Engineer: The target is endoribonuclease YbeY from Chloroflexota, or possibly one domain of it: MSNINIHFDTNLTINFNSKDVPRYIPSIFKILNLDPSTQINILFVDNNKIAELNSEFRGILEPTDILSFSPDFSGTYYGTKKLKKLNNIEFPKHSNNNKILIGDLAISLEYIKKQSENKKIIFDNEIKKLIIHGILHLNGYDHENIKDEKKMTEKQNYILNQI

The starting minibinder is: MKKRSQNIVVLFLLFRAHFRIKFLVENYMKGDDEESRRYRRIFRELSEVYERYMRREISDKEIARAFIKLARKLGLKRYIEKLKKV

Modelled complex:
């Protein structure tokens, strides 16, 4: 059973080993003390499409590398104390299931490819870094100040070295 | 490159909704009781419509209307509000 849902909606041919993504995300969840069956949705797009998402949900009509969306239906990014309902779904609870949906990521392969070429860094490694970054945000890490940003970067680098 | 023209906001909302509903049905509606069987049946219908949209067989407006109808049966009012703008 796959708990990592990946969809591509891009017009560009970009060489990317997407099959590695579901292999390492469970390890990220384990390091974060999340159930390995935690569910995440990942949409890979191009710059024009991520700019449309950024405009609709953040009010910023610009491309970016990644957007993260909390599991609630509002699409609001959320801190640690805001993951208390399963997406405000009105289903009654019927079991002792502790599995969660952590949220959604939208990622522009086009943005990251251009950035990787400009900085001469490995494309697939940069995608992995951004997925770790997005999961940390969804798990409640914050970077509004320098201290929190440093803590998040240190955790990101730790995870990257383990997986 | 691809022939289909799809609004990425519509696609994203459906992508989120489909897998959230799948998660909830598979983890919370597994029993043999009438309610669980009903939810699984409705999700099967929703999945068929979702896959047709992903195959470019129906338009943005057609999927939004079909999804609203099925989401109402599941009590998912917030997805309905966003899709009505399509």
């Amino acid at each position: 059973m796959s708990n990592i849902n990946i969809h591509f909606d891009t017009n560009l041919t970009i060489n990317f080993n997407s099959k590695d993504v579901p292999r390492y995300i469970p390890s990220i969840f384990k390091i974060l003390n999340l159930d390995p069956s935690t569910q995440i949705n990942i949409l890979f797009v191009d710059n024009n499409k991520i700019a449309e998402l950024n405009s609709e949900f953040r009010g910023i009509l610009e491309p970016t590398d990644i957007l993260s969306f909390s599991p609630d239906f509002s699409g609001t990014y959320y801190g640690t104390k805001k993951l208390k309902k399963l997406n405000n779904i009105e289903f009654p609870k019927h079991s002792n299931n502790n599995k969660i949906l952590i949220g959604d990521l939208a990622i522009s392969l086009e943005y990251i490819k251009k950035q990787s070429e400009n900085k001469k860094i490995i494309f697939d490694n940069e995608i992995k870094k951004l997925i770790i970054h997005g999961i940390l945000h969804l798990n409640g890490y914050d970077h509004e100040n320098i201290k929190d940003e440093k803590k998040m970067t240190e955790k990101q680098n730790y995870i990257l070295n383990q997986i | 490159m691809k022939k289909r023209s799809q609004n990425i906001v519509v696609l994203f909302l459906l992508f989120r909704a489909h897998f959230r509903i799948k998660f909830l049905v598979e983890n919370y509606m597994k029993g043999d009781d009438e309610e669980s069987r009903r939810y699984r049946r409705i999700f099967r219908e929703l999945s068929e419509v979702y896959e047709r949209y992903m195959r470019r067989e129906i338009s943005d407006k057609e999927i939004a209307r079909a999804f609203i109808k099925l989401a109402r049966k599941l009590g998912l009012k917030r997805y309905i509000e966003k899709l009505k703008k399509v």

Analyst: All structures and binding outcomes here come from computation, not measurement.

Engineer: Is the interaction with the target likely to be reinforced by Arg78Lys, in the binder's fourth helix?

Analyst: No, it is likely left as is. Arg78 only grazes target Phe73 and Asn88, and lysine makes no lasting contact, so there seems to be little to lose. The template, meaning the best design so far, remains the starting sequence.

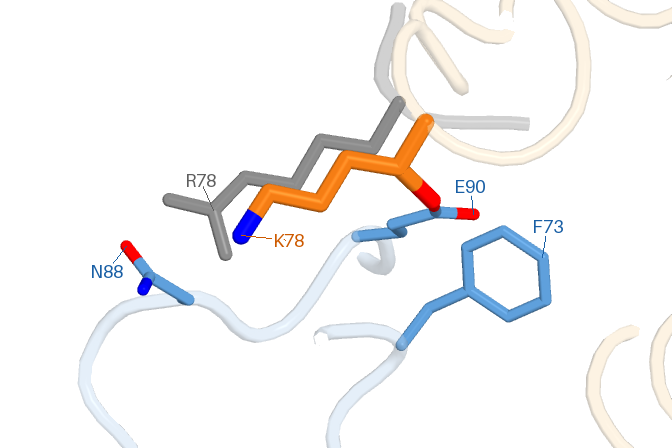
Arg78Lys near target Phe73, Asn88 and Glu90, with the old side chain gray, the new one orange and target residues blue. Only one of the repeated predictions is pictured each time, with dashes for its possible hydrogen bonds; the text follows the consensus of the predictions, so the two can differ.

Engineer: Is Gly75Ala a stronger binder, a weaker binder, or no change?

Analyst: No change is predicted. This loop glycine has no stable contact, and alanine's methyl group merely brushes target Ile89. The template keeps glycine.

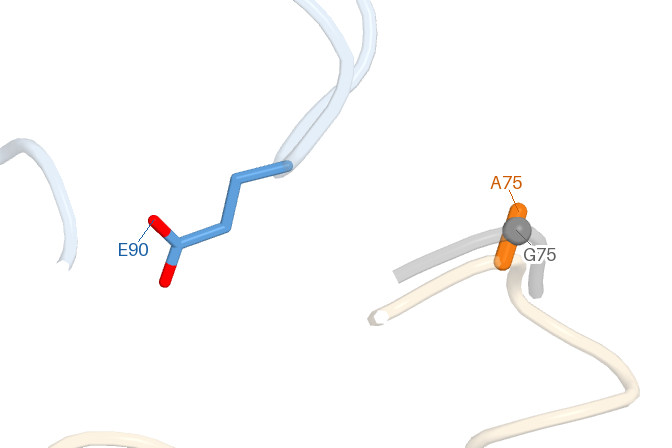
Gly75Ala beside target Glu90.

Engineer: Is Lys2Arg predicted to strengthen or weaken binding?

Analyst: Neither; predicted binding stays about the same. Both side chains sit at the binder's N-terminal end without engaging the target, and Lys2 stays.

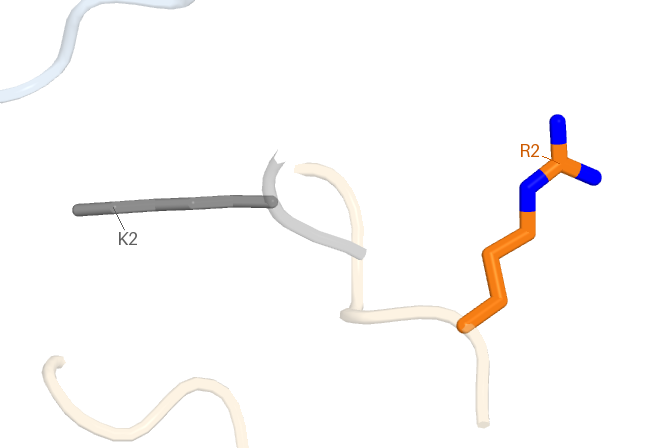
Lys2Arg, with the old binder overlaid on the new pose and no target residue near enough to draw.

Engineer: Does Phe12Gln, in the first helix, strengthen binding?

Analyst: No, predicted binding gets far weaker. Phe12 nestles against target Leu43, Leu53, Phe57, Phe69 and Asp104, a mostly hydrophobic patch. The glutamine variant cannot be placed reliably, so its contacts are unknown, but a polar amide is probably a poor match for that surface. Phe12 stays.

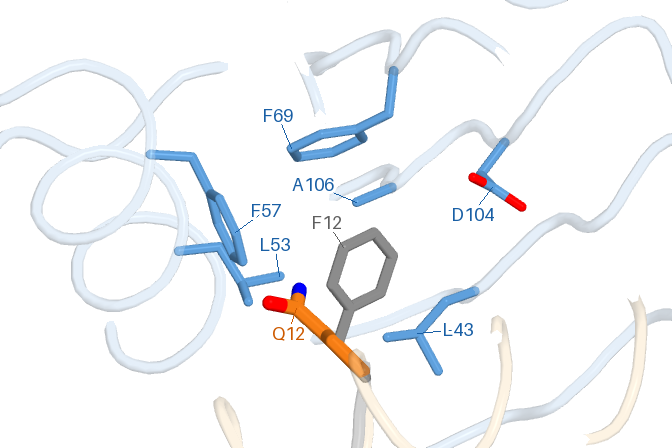
Phe12Gln overlaid on the earlier design's pose, among target Leu43, Leu53, Phe57, Phe69 and Asp104.

Engineer: What's the verdict on Tyr28Asn?

Analyst: Neutral, with predicted binding about unchanged. Tyr28, in the first helix, lightly touches the target loop at His94, Ser95, Asn97 and Lys99. Asparagine hydrogen-bonds to the backbone of target Ser95, while binder Arg16 loses a hydrogen bond to the backbone of target Asp72. These may offset each other, and the template keeps tyrosine.

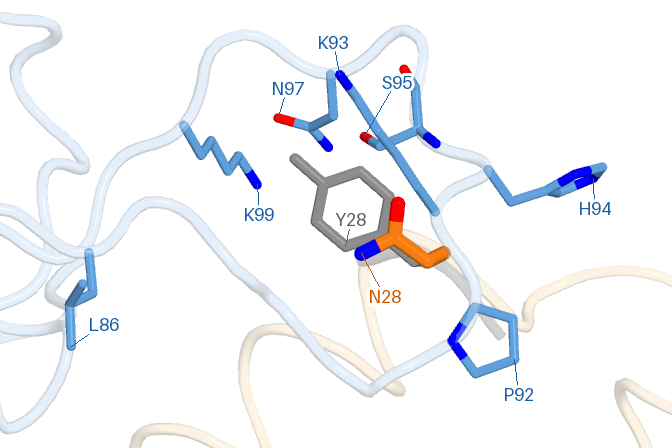
Tyr28Asn beside target His94, Ser95, Asn97 and Lys99.

Engineer: What is the expected outcome of Arg16Tyr relative to the template?

Analyst: Binding is likely to be severely impaired. From the first helix, Arg16 forms a salt bridge with target Asp104 and hydrogen bonds to the backbone of target Ser70 and Asp72. Tyrosine only rests against Asp104. An uncharged ring apparently cannot stand in for arginine's charge and multiple donors, so the replacement is dropped.

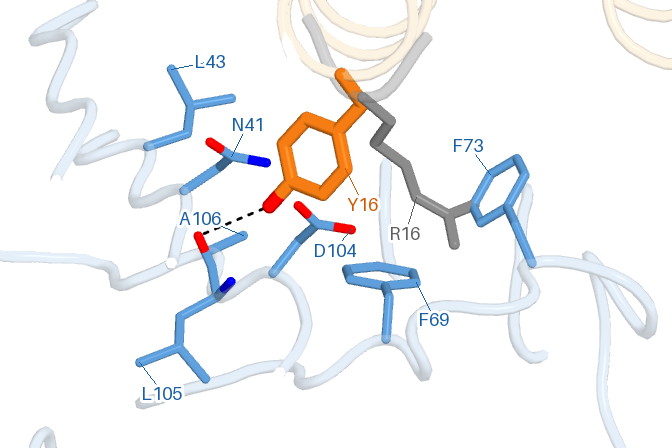
Arg16Tyr near target Phe69, Phe73 and Asp104.

Engineer: Is Phe12Ile likely to reinforce the interaction?

Analyst: No, it likely undermines it. Isoleucine still meets target Leu43, Leu53, Phe57 and Phe69, but no longer reaches Asp104. Binder Arg56 also comes near the like charge of target Lys49. Together with the glutamine result, this suggests that the patch needs aromatic bulk as well as hydrophobicity. The template keeps Phe12.

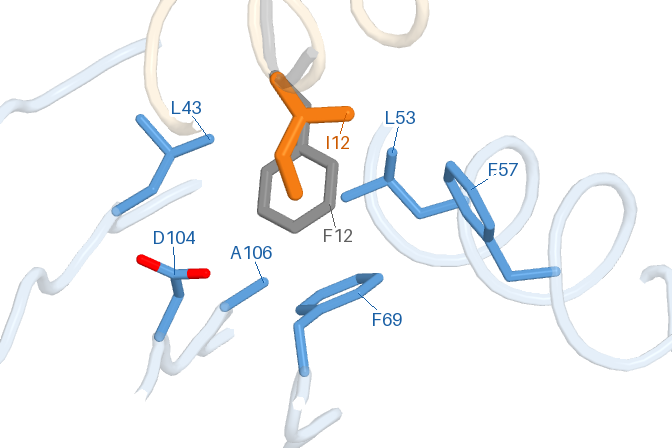
Phe12Ile among target Leu43, Leu53, Phe57, Phe69 and Asp104.

Engineer: Which bin does Ile8Pro fall into: stronger, weaker or unchanged?

Analyst: It is a predicted stronger binder. Ile8 lies against target Asp9, Val45, Lys49, Glu52 and Leu53. Proline retains only the last three, on a target helix, while binder Lys85 gains a salt bridge with target Glu56. Proline is often tolerated near the start of a helix, as here, and its rigid ring may help seat the binder. This variant becomes the template.

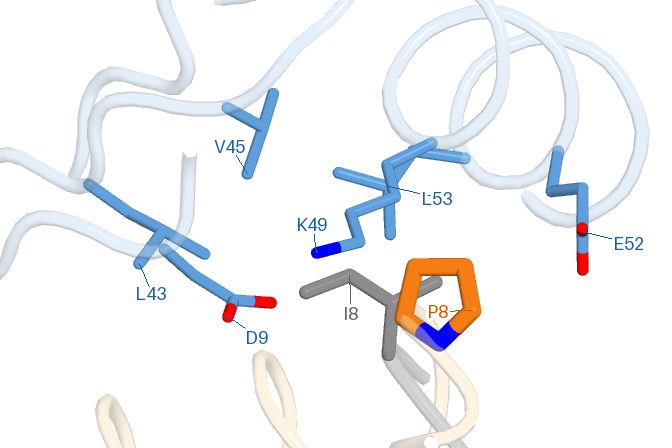
Ile8Pro near target Asp9, Val45, Lys49, Glu52 and Leu53.

Engineer: Is Arg20Gly predicted to strengthen or weaken binding?

Analyst: Neither; the prediction is about level. Arg20, in the first helix, hydrogen-bonds to the backbone of target Ser70 and Pro71, leans on Pro71, Phe73 and Leu101, and pairs with Asp104. Glycine just skims Leu101, the binder shifts, and binder Arg16 and Tyr79 lose contact with target Phe73. The contacts don't explain why this costs so little. Arg20 stays.

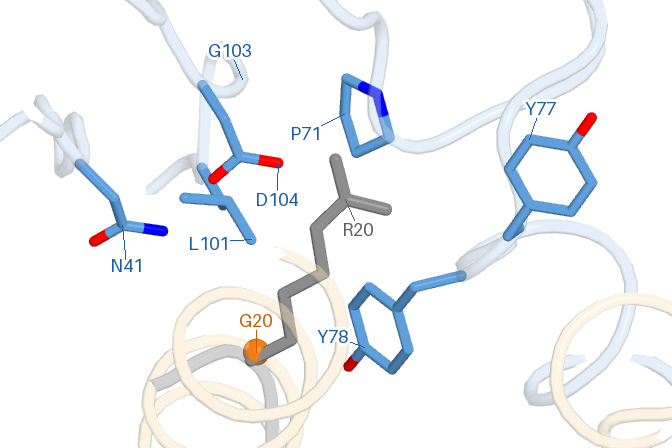
Arg20Gly near target Pro71, Leu101 and Asp104.

Engineer: Does Tyr79Ser, in the fourth helix, strengthen binding?

Analyst: Yes, it is predicted to. Tyr79 rests on target Phe73, whereas serine hydrogen-bonds to target Glu90 through both backbone and side chain. Binder Arg16 moves its salt bridge from target Asp104 to Glu90 and leaves Phe73 for Phe91, which binder Ala17 now touches too. Binder Val9 loses target Phe57. The small polar side chain plausibly makes room for this target loop while giving its carboxylate a partner. The template now carries Ile8Pro+Tyr79Ser.

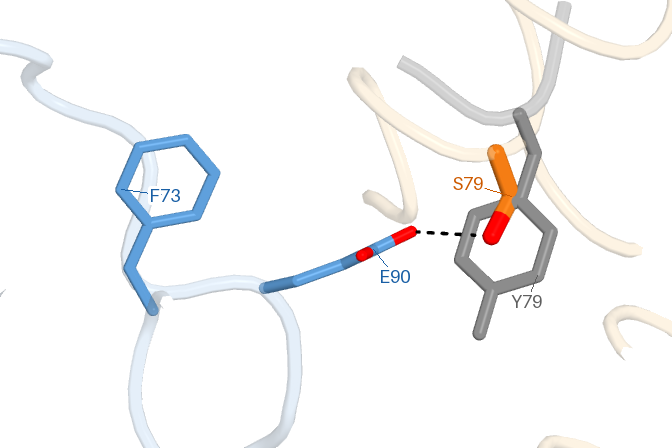
Tyr79Ser beside target Phe73 and Glu90.

Engineer: What's the verdict on Tyr28Leu?

Analyst: Unfavourable, with much weaker predicted binding. In this template, Tyr28 lies against target His94 and hydrogen-bonds to the backbone of target Lys99. Leucine keeps only the His94 contact. Asparagine, tolerated on the earlier template, also finds a backbone partner, so hydrogen bonding may matter more here than size. Tyr28 stays.

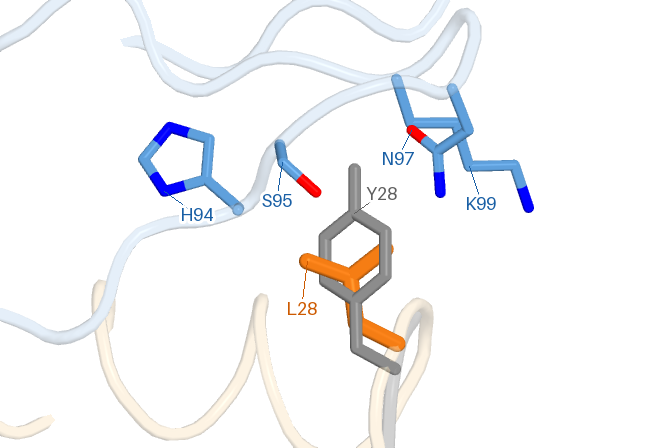
Tyr28Leu beside target His94, Ser95, Asn97 and Lys99.

Engineer: How is Arg20Asn expected to compare with the template?

Analyst: It is likely comparable. Asparagine gives up the salt bridge to target Asp104, backbone hydrogen bonds to target Phe69, Ser70 and Pro71, and packing with Pro71 and Phe91. It keeps Leu101 and hydrogen-bonds to target Gln39 and Asn41. Those bonds might compensate, but glycine is tolerated too, so the position may simply be permissive. The template is unchanged.

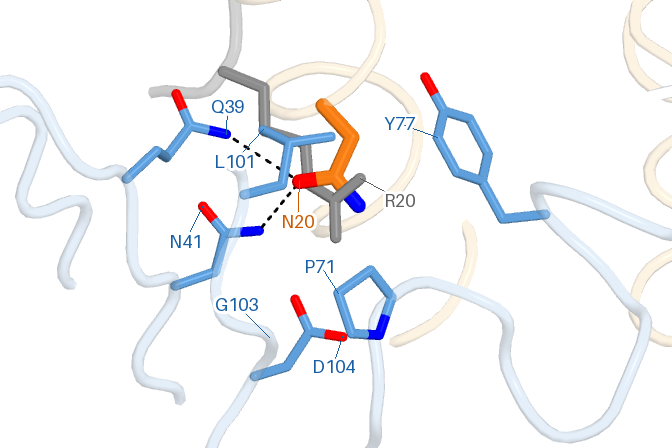
Arg20Asn near target Gln39, Asn41, Pro71, Leu101 and Asp104.

Engineer: Is Lys82Leu likely to reinforce the interaction?

Analyst: No, it likely leaves it as is. From the fourth helix, Lys82 lies along target Glu56 and Phe57, with a salt bridge and a hydrogen bond to the Glu56 backbone. Leucine retains just Phe57. Hydrophobic contact may suffice because binder Lys85 also pairs with Glu56. Lys82 stays.

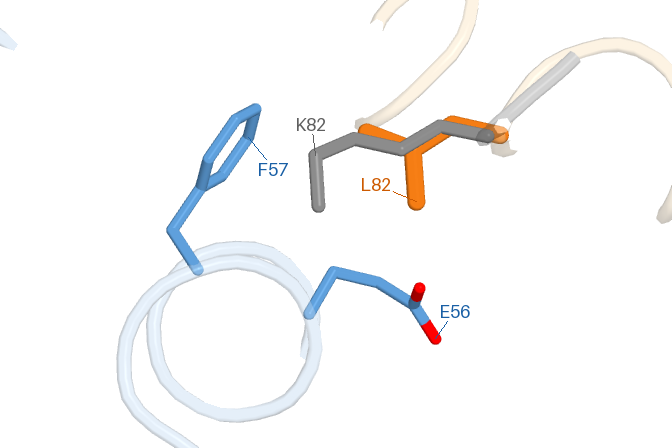
Lys82Leu beside target Glu56 and Phe57.

Engineer: Is Lys85Glu a stronger binder, a weaker binder, or no change?

Analyst: A weaker binder, by prediction. Near the end of the fourth helix, Lys85 pairs with target Glu56; glutamate has no lasting contact and is presumably repelled. Despite some new contacts elsewhere, binder Pro8 loses target Leu53, binder Leu11 loses target Leu43, and binder Arg16 loses its bridge to target Glu90. The template keeps lysine.

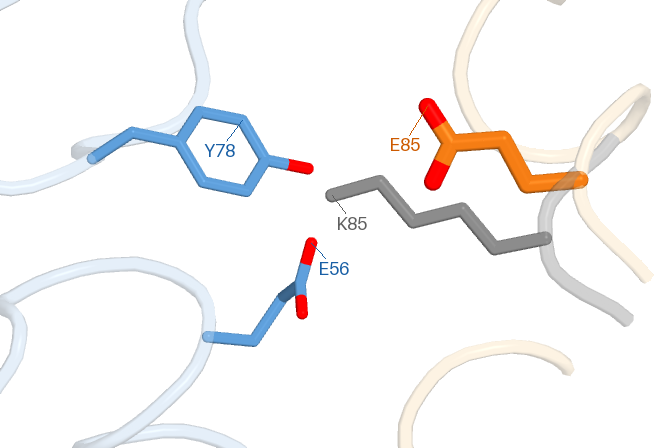
Lys85Glu near target Glu56 and Tyr78.

Engineer: Is Arg16Trp predicted to strengthen or weaken binding?

Analyst: It is predicted to weaken it greatly. Tryptophan touches target Phe73 and Asp104 and hydrogen-bonds to Asp104, but arginine's Glu90 salt bridge and Phe91 contact are gone. The binder shifts, and its Lys82 loses packing and a hydrogen bond at target Glu56. As with tyrosine, a neutral ring seems a poor substitute for a flexible positive side chain. Arg16 stays.

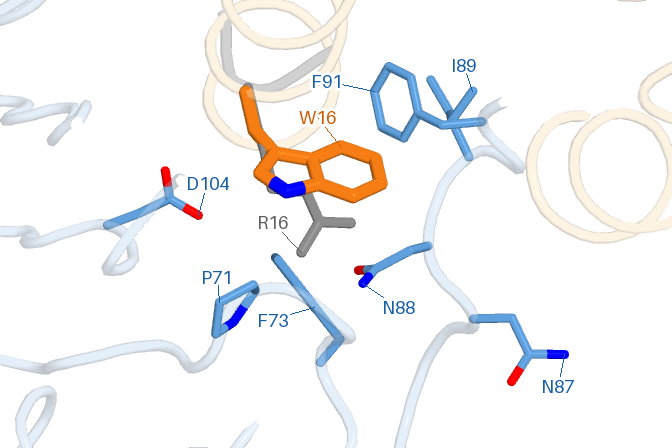
Arg16Trp near target Phe73, Phe91 and Asp104.

Engineer: Does Leu76His strengthen binding?

Analyst: No, predicted binding gets weaker. Leu76, in the loop before the fourth helix, sits against target Glu90 and Phe91. Histidine holds neither, the binder moves, and its Arg16 loses the Glu90 salt bridge. Binder Pro8 and Leu11 also lose hydrophobic contacts, though a few others form. Leucine probably helps hold this target loop in place, and it stays.

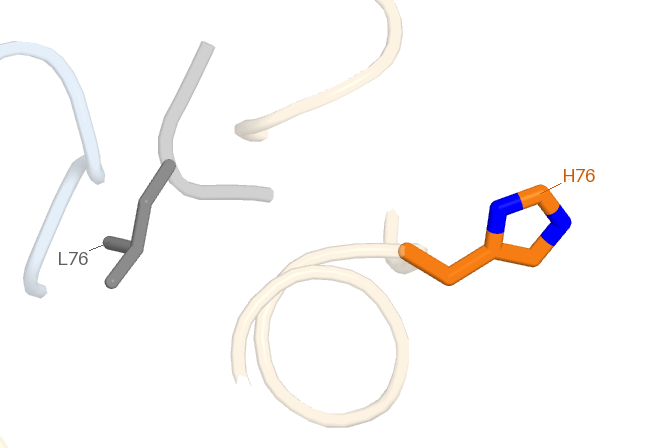
Leu76His, with the old binder overlaid on the new pose and no target residue near enough to draw.

Engineer: Which design comes out best overall?

Analyst: Ile8Pro+Tyr79Ser, with better predicted binding than the start and a confidently modelled interface: MKKRSQNPVVLFLLFRAHFRIKFLVENYMKGDDEESRRYRRIFRELSEVYERYMRREISDKEIARAFIKLARKLGLKRSIEKLKKV

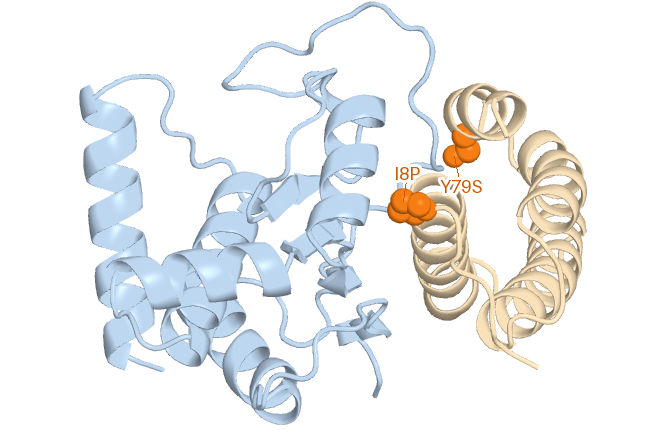
The final complex, with the target pale blue, the binder pale orange, and the side chains of Ile8Pro+Tyr79Ser as orange spheres.

Engineer: What does this target want from a binder?

Analyst: The predictions favor a first helix with aromatic Phe12 on the target's hydrophobic patch, positive Arg16 near target Glu90 and Asp104, and a hydrogen-bonding side chain at 28. Binder Phe15, Phe19 and Phe23 add packing, though no step tests them. Proline is favored over isoleucine at 8. Further along the binder, hydrophobic Leu76 and small, polar Ser79 suit the target's Glu90 and Phe91, and positive Lys85 suits its Glu56.

Binder positions 2, 20, 75, 78 and 82 tolerate the replacements tried, even though Arg20 and Lys82 look well connected. The predictions argue against smaller or polar side chains at 12, aromatic rings at 16, leucine at 28, histidine at 76 and a negative charge at 85.